# Interface substitutions in a nanobody against a DUF2147 domain-containing protein

The target is a DUF2147 domain-containing protein from Alphaproteobacteria: MIVSVKRIVRAAALFAATIATTTPSAANEPTGIWFDHTGRGAVEITDCGGALCGRIIWLKDAADNKTCGRQVIGNVKAVGAGKWDKGWIYDPEDDARYNVEITPMGGDRLKVMGYMGSKMLSETMTWRRAPADLKRCNA

The starting nanobody, numbered sequentially along its chain, is: EVQLVESGGGLVQAGESLRLSCAASGSNVDIRHAGWYRQPPGKQREGVAAIMRRGHTNYAESVKGRFAISKANAKNTVYLQMNSLRPEDTAVYYCKVYTRLGGYWGQGTQVTVSS

The predicted pose of the binder on its target:
């Protein structure tokens, strides 16, 4: 199982400033722009109907630009204790979807664990927050 | 289809080692992910070790440092090296292999560790 999305880019799309409802604090917010663990792509994670979704918005190598805008994360639901789970992540190298658990680690780090069936069959990556003004592909 | 043949189980004394093999055969046998599971007597099957397509490994806490999973894709074979065996490692061991066609289980091999 691969959760390495070498062409993943992120942006902040939602903030925790919704009037102190169910939104996590900004320091623990999984939304925003995140470089993947390789640094070759960035994914923007946004709120989509109360779940998390993510799309590639930046690629280090312009030759990879055909994946720009591709949704690579979907329907990842809050499950408590600062975790999102039960959704999917797409690995373009594998051409396959996996289950994904997403855990903000505070500040600039995001734990991303792709798994298949059980969490024994898993791979954990650390993504790092990217600048909100990161130049988006197709621009 | 894909067939899995497990081997290498048996009866050993505590402290000894065994190496399990899981050989996959059939059409389009490209092992992507693989794992070893075990079912101790009277207990539910539990995960032991996993190896992902790019080589990342996971281990149950009870076997870390003693067991090592590996795969040889050219041979379509997954291995579990089991060192420093303990009586509580006694179980039927199953391999599970994921290919592009899906997941497949082996029939299991018995490992018995006597004190």
């Amino acid at each position: 199982m691969i959760v390495s999305v070498k062409r993943i880019v992120r942006a902040a799309a939602l903030f925790a400033a919704t009037i102190a409802t169910t939104t996590p604090s900004a320091a623990n917010e999984p939304t925003g722009i995140w470089f993947d663990h390789t640094g070759r792509g960035a994914v923007e994670i946004t709120d989509c109907g109360g779940a998390l979704c993510g799309r590639i918005i930046w690629l280090k190598d312009a030759a990879d630009n055909k994946t720009c805008g591709r949704q690579v994360i979907g329907n990842v639901k809050a499950v408590g204790a600062g975790k999102w789970d039960k959704g999917w992540i797409y690995d373009p190298e594998d051409d396959a979807r996996y289950n994904v658990e997403i855990t903000p680690m505070g500040g600039d780090r995001l734990k991303v664990m792709g798994y298949m069936g059980s969490k024994m069959l898993s791979e954990t990556m650390t993504w790092r927050r990217a600048p909100a003004d990161l130049k988006r592909c197709n621009a | 289809e894909v067939q899995l043949v497990e081997s290498g189980g048996g009866l050993v004394q505590a402290g000894e080692s065994l190496r399990l093999s899981c050989a996959a055969s059939g059409s389009n046998v490209d092992i992507r992910h693989a794992g070893w599971y075990r079912q101790p007597p009277g207990k539910q099957r539990e995960g032991v070790a996993a190896i992902m397509r790019r080589g990342h490994t996971n281990y149950a806490e009870s076997v870390k440092g003693r067991f090592a999973i590996s795969k040889a894709n050219a041979k379509n074979t997954v291995y579990l090296q089991m060192n420093s065996l303990r009586p509580e490692d006694t179980a039927v061991y199953y391999c599970k292999v994921y290919t592009r066609l899906g997941g497949y289980w082996g029939q299991g091999t018995q490992v018995t560790v006597s004190s």

All structures and binding outcomes here are computed and would need confirming by experiment.

1. The first trial makes R53S and H56V in the binder's CDR2, where R53 forms a salt bridge with target D94 and H56 rests against target E123. I would call the pair neutral for predicted binding, so the start remains the baseline. V56 keeps its neighbour, S53 only grazes target D94, and binder R54 loses its bridge to target E93. Both lost bridges appear dispensable in this combination.

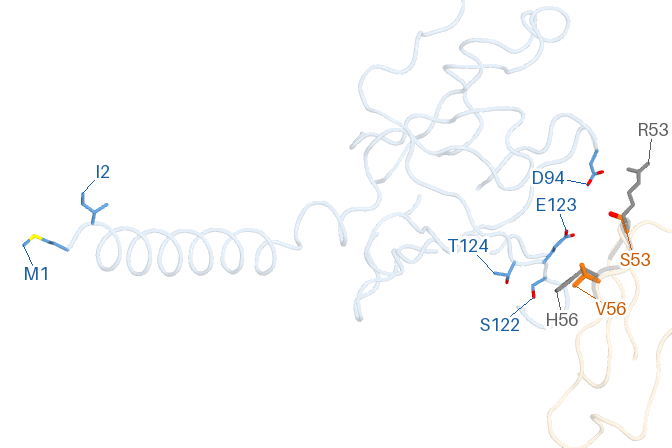
R53S and H56V near target D94 and E123, with old side chains gray, new ones orange and target residues blue. In every panel, a dashed line is a polar contact in that particular model; only those that persist from model to model count as bonds in the text.

2. R54W, H56F and Y98V alter binder residues that respectively bridge to target D91 and E93, touch E123, and lie against M116 and L121. According to the model, binding decreases greatly. No reliable pose emerges, so the lost charge pairing is only one possible cause.

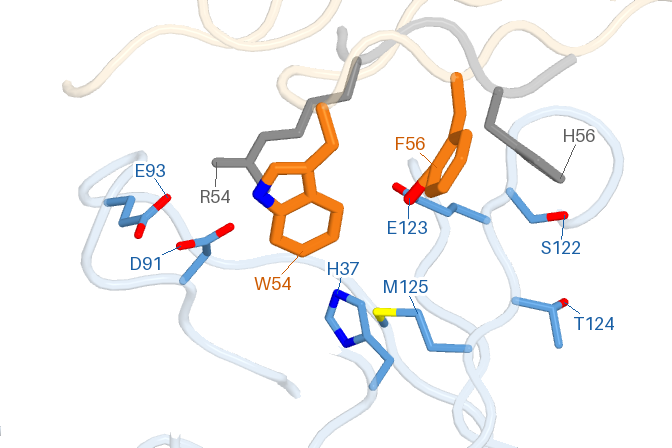
R54W and H56F near target D91, E93 and E123.

3. H33Q, A50G and M52F come next. Binder H33 hydrogen-bonds to target Y98 and touches M116, while A50 and M52 together cover target M120 to S122. Once substituted, the nanobody becomes a weaker predicted binder. Its placement is uncertain, leaving no contacts to explain why.

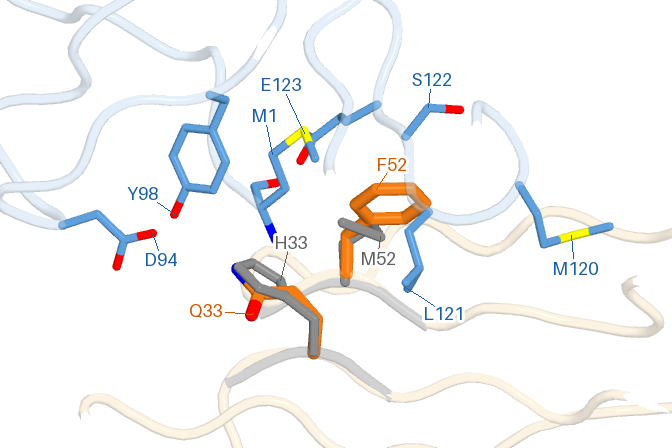
H33Q and M52F, laid onto the earlier design's pose, near target Y98, L121 and S122.

4. R53H and R54H replace the arginines paired with target D91, E93 and D94. The prediction is a large regression from the baseline. No pose is dependable, but mostly uncharged histidines plausibly suit this acidic patch poorly.

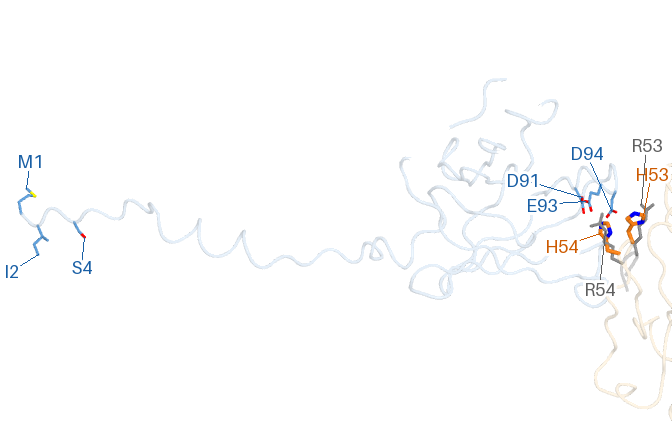
R53H and R54H near target D91, E93 and D94.

5. R32L and H33G change CDR1, where R32 skims target D94 and A96, and H33 engages target Y98 and M116. Predicted affinity is greatly improved, and both substitutions enter the baseline. L32 settles against target A96 and M116, while G33 makes little contact. Binder M52 now reaches target M116, and binder R100 hydrogen-bonds to the backbone of target D94. Leucine probably suits the nonpolar surface and glycine may make room, though their contributions cannot be separated.

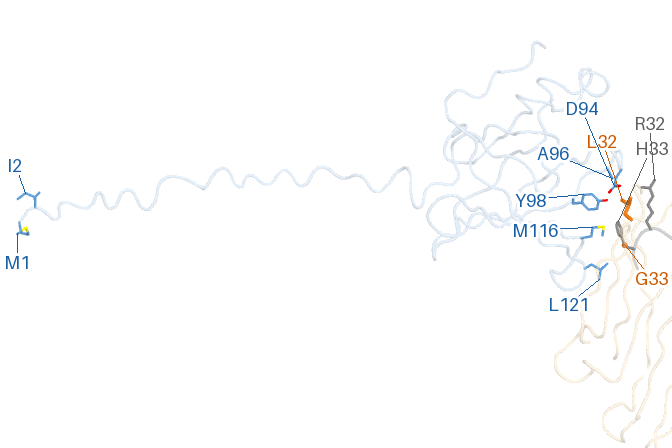
R32L and H33G near target A96, Y98 and M116.

6. G33L, Y59M and Y98L follow. Binder G33 lightly touches target M116 and L121, binder Y98 packs against both, and Y59 brushes target M120. I would call this set a heavy loser for predicted binding. The complex is unresolved, so crowding at binder position 33 remains a conjecture.

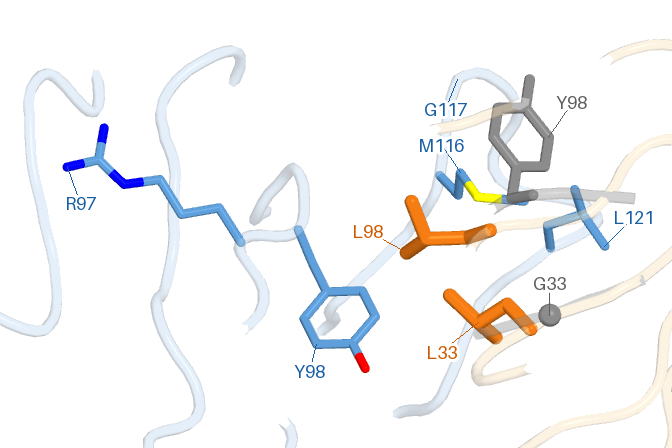
G33L and Y98L near target Y98, M116 and L121.

7. L32Y replaces the leucine on target A96 and M116, and R100E the arginine bonded to the backbone of target D94 and D95. The model indicates sharply decreased binding. It offers no trustworthy pose, but the aspartates may repel glutamate, and tyrosine may be too bulky.

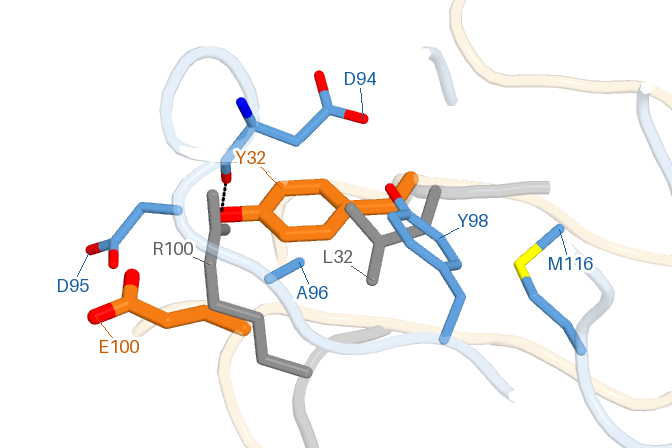
L32Y and R100E near target D94, D95, A96 and M116.

8. G35Y, A50W and H56K alter residues that respectively graze target L121, lie against M120 and L121, and touch E123. With these in place, the nanobody is expected to bind far more weakly. No clear placement results; two large rings may overfill the space around target L121.

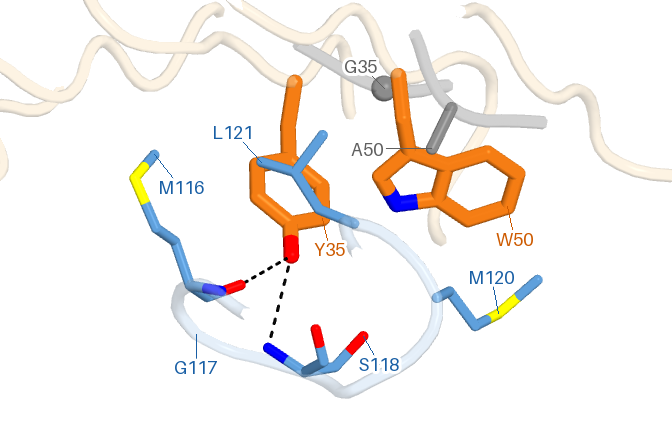
G35Y and A50W near target M120 and L121.

9. D30Y, H56Y and Y98M span all three CDRs. D30 has no stable partner, H56 touches target E123, and binder Y98 covers target M116 and L121. The result is a predicted improvement, and all three join the baseline. Y56 extends across target S122 to T124, M98 retains both hydrophobic partners, and Y30 only skims target E93 and D94. Binder L32 and K96 gain contact with target D94 and L121 respectively. Broader packing may help, as may removing a negative charge near the acidic loop.

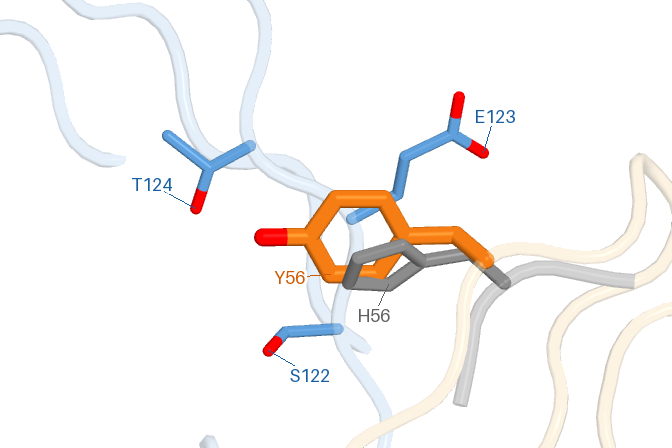
H56Y beside target S122, E123 and T124.

10. A50Y enlarges the residue on target M120 and L121, while Y56V shrinks the one along target S122 to T124. Computed affinity is essentially unchanged, and the baseline stands. Y50 keeps alanine's partners, whereas V56 retains only target E123. Gains, including a hydrogen bond from binder Y30 to target D94, may offset losses such as binder R53's salt bridge.

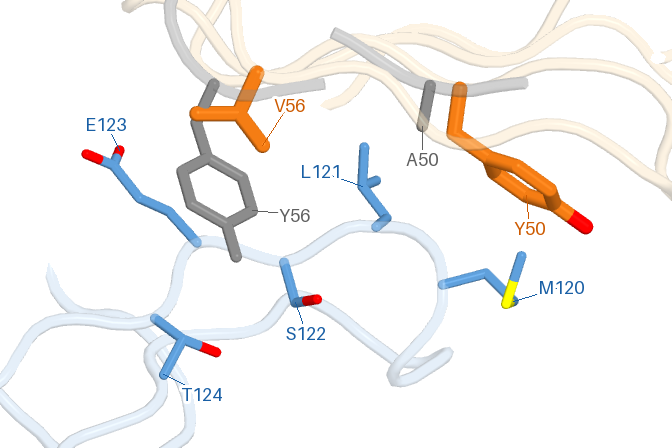
A50Y and Y56V near target M120, L121 and E123.

11. A50Y, again facing target M120 and L121, is paired with R53S, which replaces the arginine bridging to target D94. I would count this a loser for predicted binding. S53 hydrogen-bonds to target D94 and Y98, but binder Y37, Y56 and K96 lose target S118, T124 and L121 respectively. Each substitution appears in an earlier neutral trial, so the cost probably depends on context.

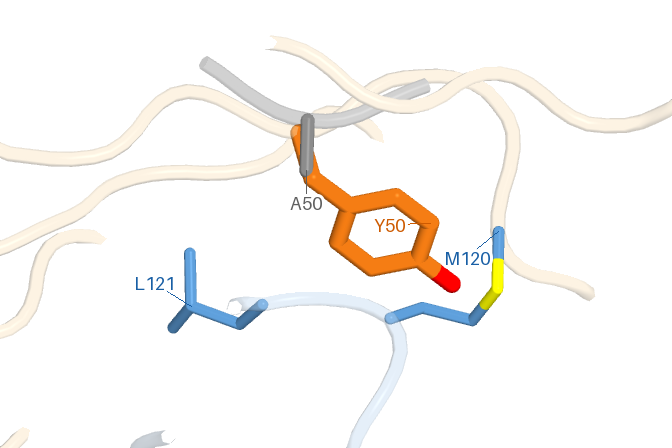
A50Y beside target M120 and L121.

12. A50W, R53W and R54K change the alanine on target M120 and L121 and both CDR2 arginines. R53 pairs with target D94, and R54 by now with target D91 and E123. In the model, binding falls steeply. W50 keeps its neighbours and K54 bridges to target D91 and D94, but W53 finds no lasting contact. Hydrogen bonds to target S118 and S122 disappear, suggesting that the added bulk displaces the binder.

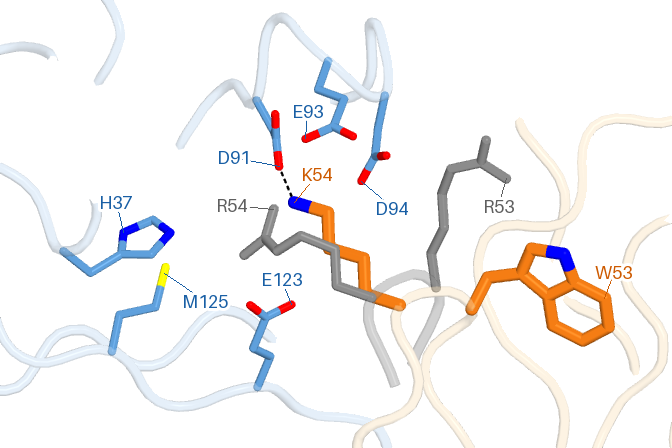
R53W and R54K near target D91, D94 and E123.

13. R53K and R54P replace the same arginines, which together engage target D91, D94 and E123. The nanobody becomes a much weaker predicted binder. K53 bridges to all three acids, but P54 disengages and binder N58 loses its bond to the target S122 backbone. Salt bridges alone seem insufficient, and proline may distort the loop.

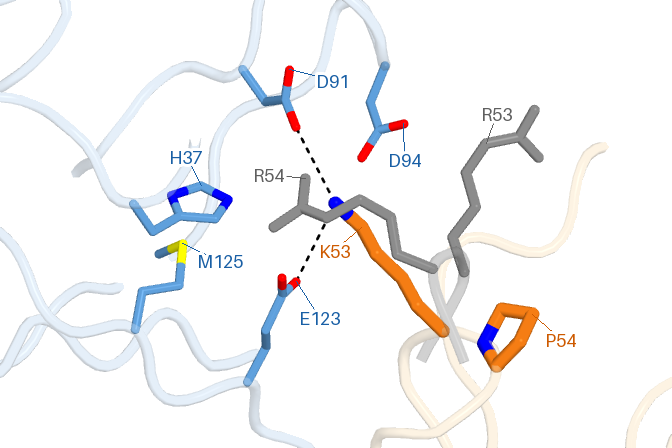
R53K and R54P near target D91, D94 and E123.

14. Y30H, L32Q and R54Y alter residues that respectively skim target E93 and D94, cover D94, A96 and M116, and bridge to D91 and E123. The computed result falls far below the baseline. Without a credible pose, lost hydrophobic packing and lost charge are both possible explanations.

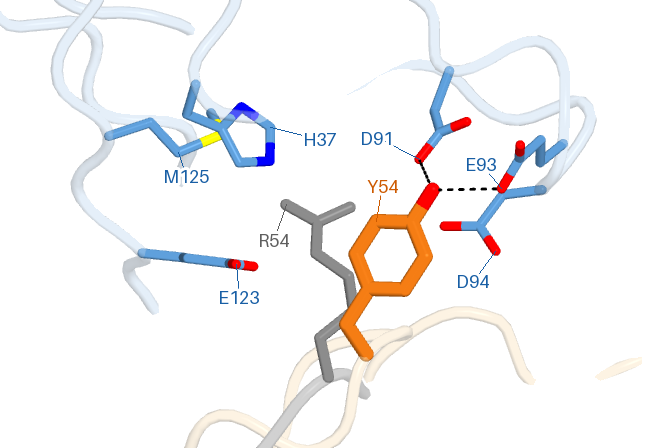
R54Y near target D91, E93 and E123.

15. Y56V shortens the residue along target S122 to T124, and M98Y restores tyrosine against target M116 and L121. Expected affinity is about the same, and neither is carried forward. V56 touches only target E123, while binder Y98 keeps both partners and hydrogen-bonds to the target G117 backbone. Both positions appear fairly tolerant, although opposing effects could cancel.

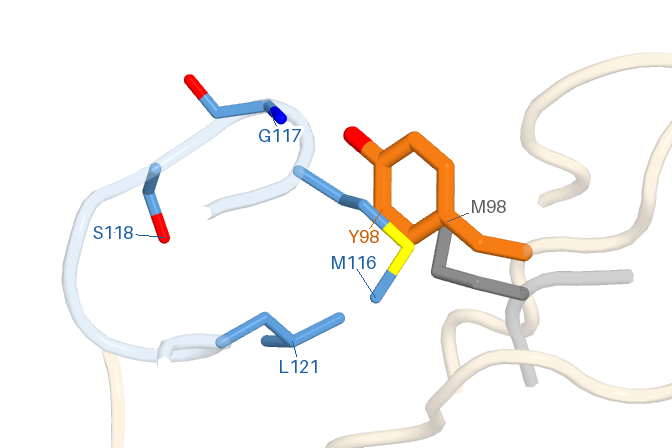
M98Y near target M116, G117 and L121.

16. Y30R, Y56T and M98Y change the residues lying respectively near target E93 and D94, along S122 to T124, and on M116 and L121. I would call the combination a predicted loser. Binder R30 and R100 gain bridges to target D94 and D95 respectively, but R100 loses its backbone bond and T56 reaches only target E123. The extra charge pairs apparently fail to compensate.

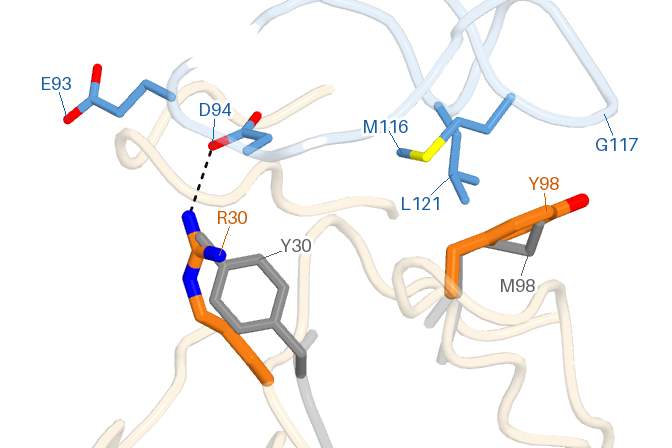
Y30R and M98Y near target D94, M116 and L121.

17. L32Q replaces the leucine on target D94, A96 and M116, and N58D the asparagine bonded to the backbone of target M120 and S122. Modelled binding decreases greatly. The pose is uncertain, but glutamine is less hydrophobic than leucine, and aspartate lacks asparagine's hydrogen-bond donor; either could matter.

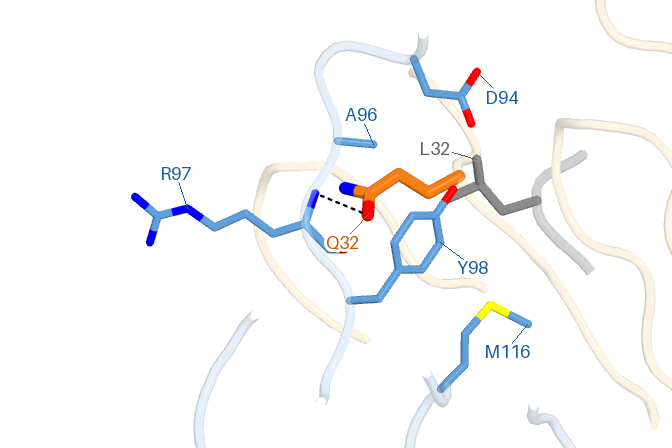
L32Q near target D94, A96 and M116.

18. Y30N replaces the tyrosine grazing target E93 and D94, and M98Y the methionine on target M116 and L121. Once both are introduced, the nanobody is predicted to bind far more weakly. N30 has no steady partner, binder Y98 covers target M116, G117 and L121, and binder L32 and K96 lose target D94 and L121 respectively. Since M98Y is tolerated in trial 15, suspicion falls on Y30N, though Y30's faint contacts do not explain so large a loss.

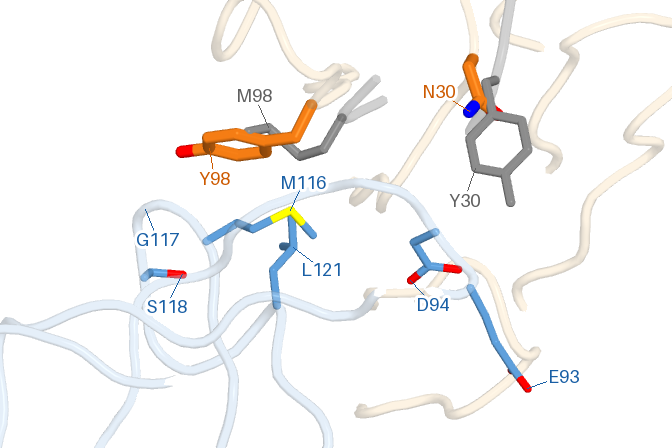
Y30N and M98Y near target E93, D94, M116 and L121.

The best design comes from trial 9, carries D30Y, R32L, H33G, H56Y and Y98M, and is predicted to bind far better than the start: EVQLVESGGGLVQAGESLRLSCAASGSNVYILGAGWYRQPPGKQREGVAAIMRRGYTNYAESVKGRFAISKANAKNTVYLQMNSLRPEDTAVYYCKVMTRLGGYWGQGTQVTVSS

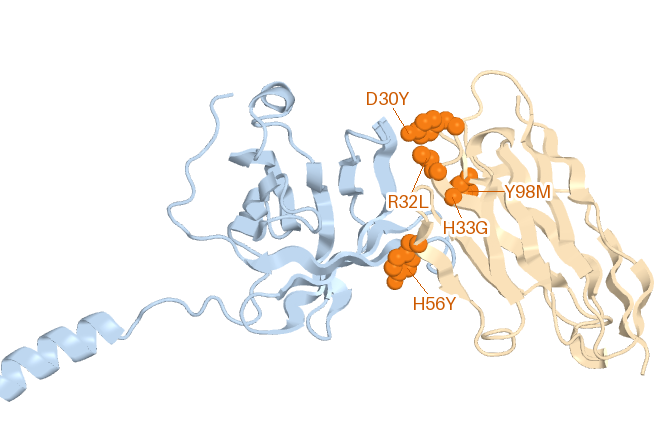
The final complex, with the target pale blue, the binder pale orange and side chains that differ from the start as orange spheres.

The predictions favor moderately sized nonpolar side chains over target A96, M116, M120 and L121, supplied by binder L32, A50, M52 and M98, with glycine at 33. Tyrosine can be accommodated at binder positions 50 and 98 in some combinations. They also favor binder Y30, for unclear reasons, and Y56 along target S122 to T124, where valine can also serve.

Around this core, the predictions favor arginine facing the target's acids, most consistently at binder position 54 and less strictly at 53. Hydrogen bonds complete the interface: binder Y37 to target S118, binder N58 to the backbone of target M120 and S122, and binder R100 to that of target D94.

The predictions disfavor designs that replace binder R54, put tryptophan at 50, place glutamine or tyrosine at 32, or introduce acids at 58 or 100. Because every trial combines substitutions, each of these preferences remains an inference.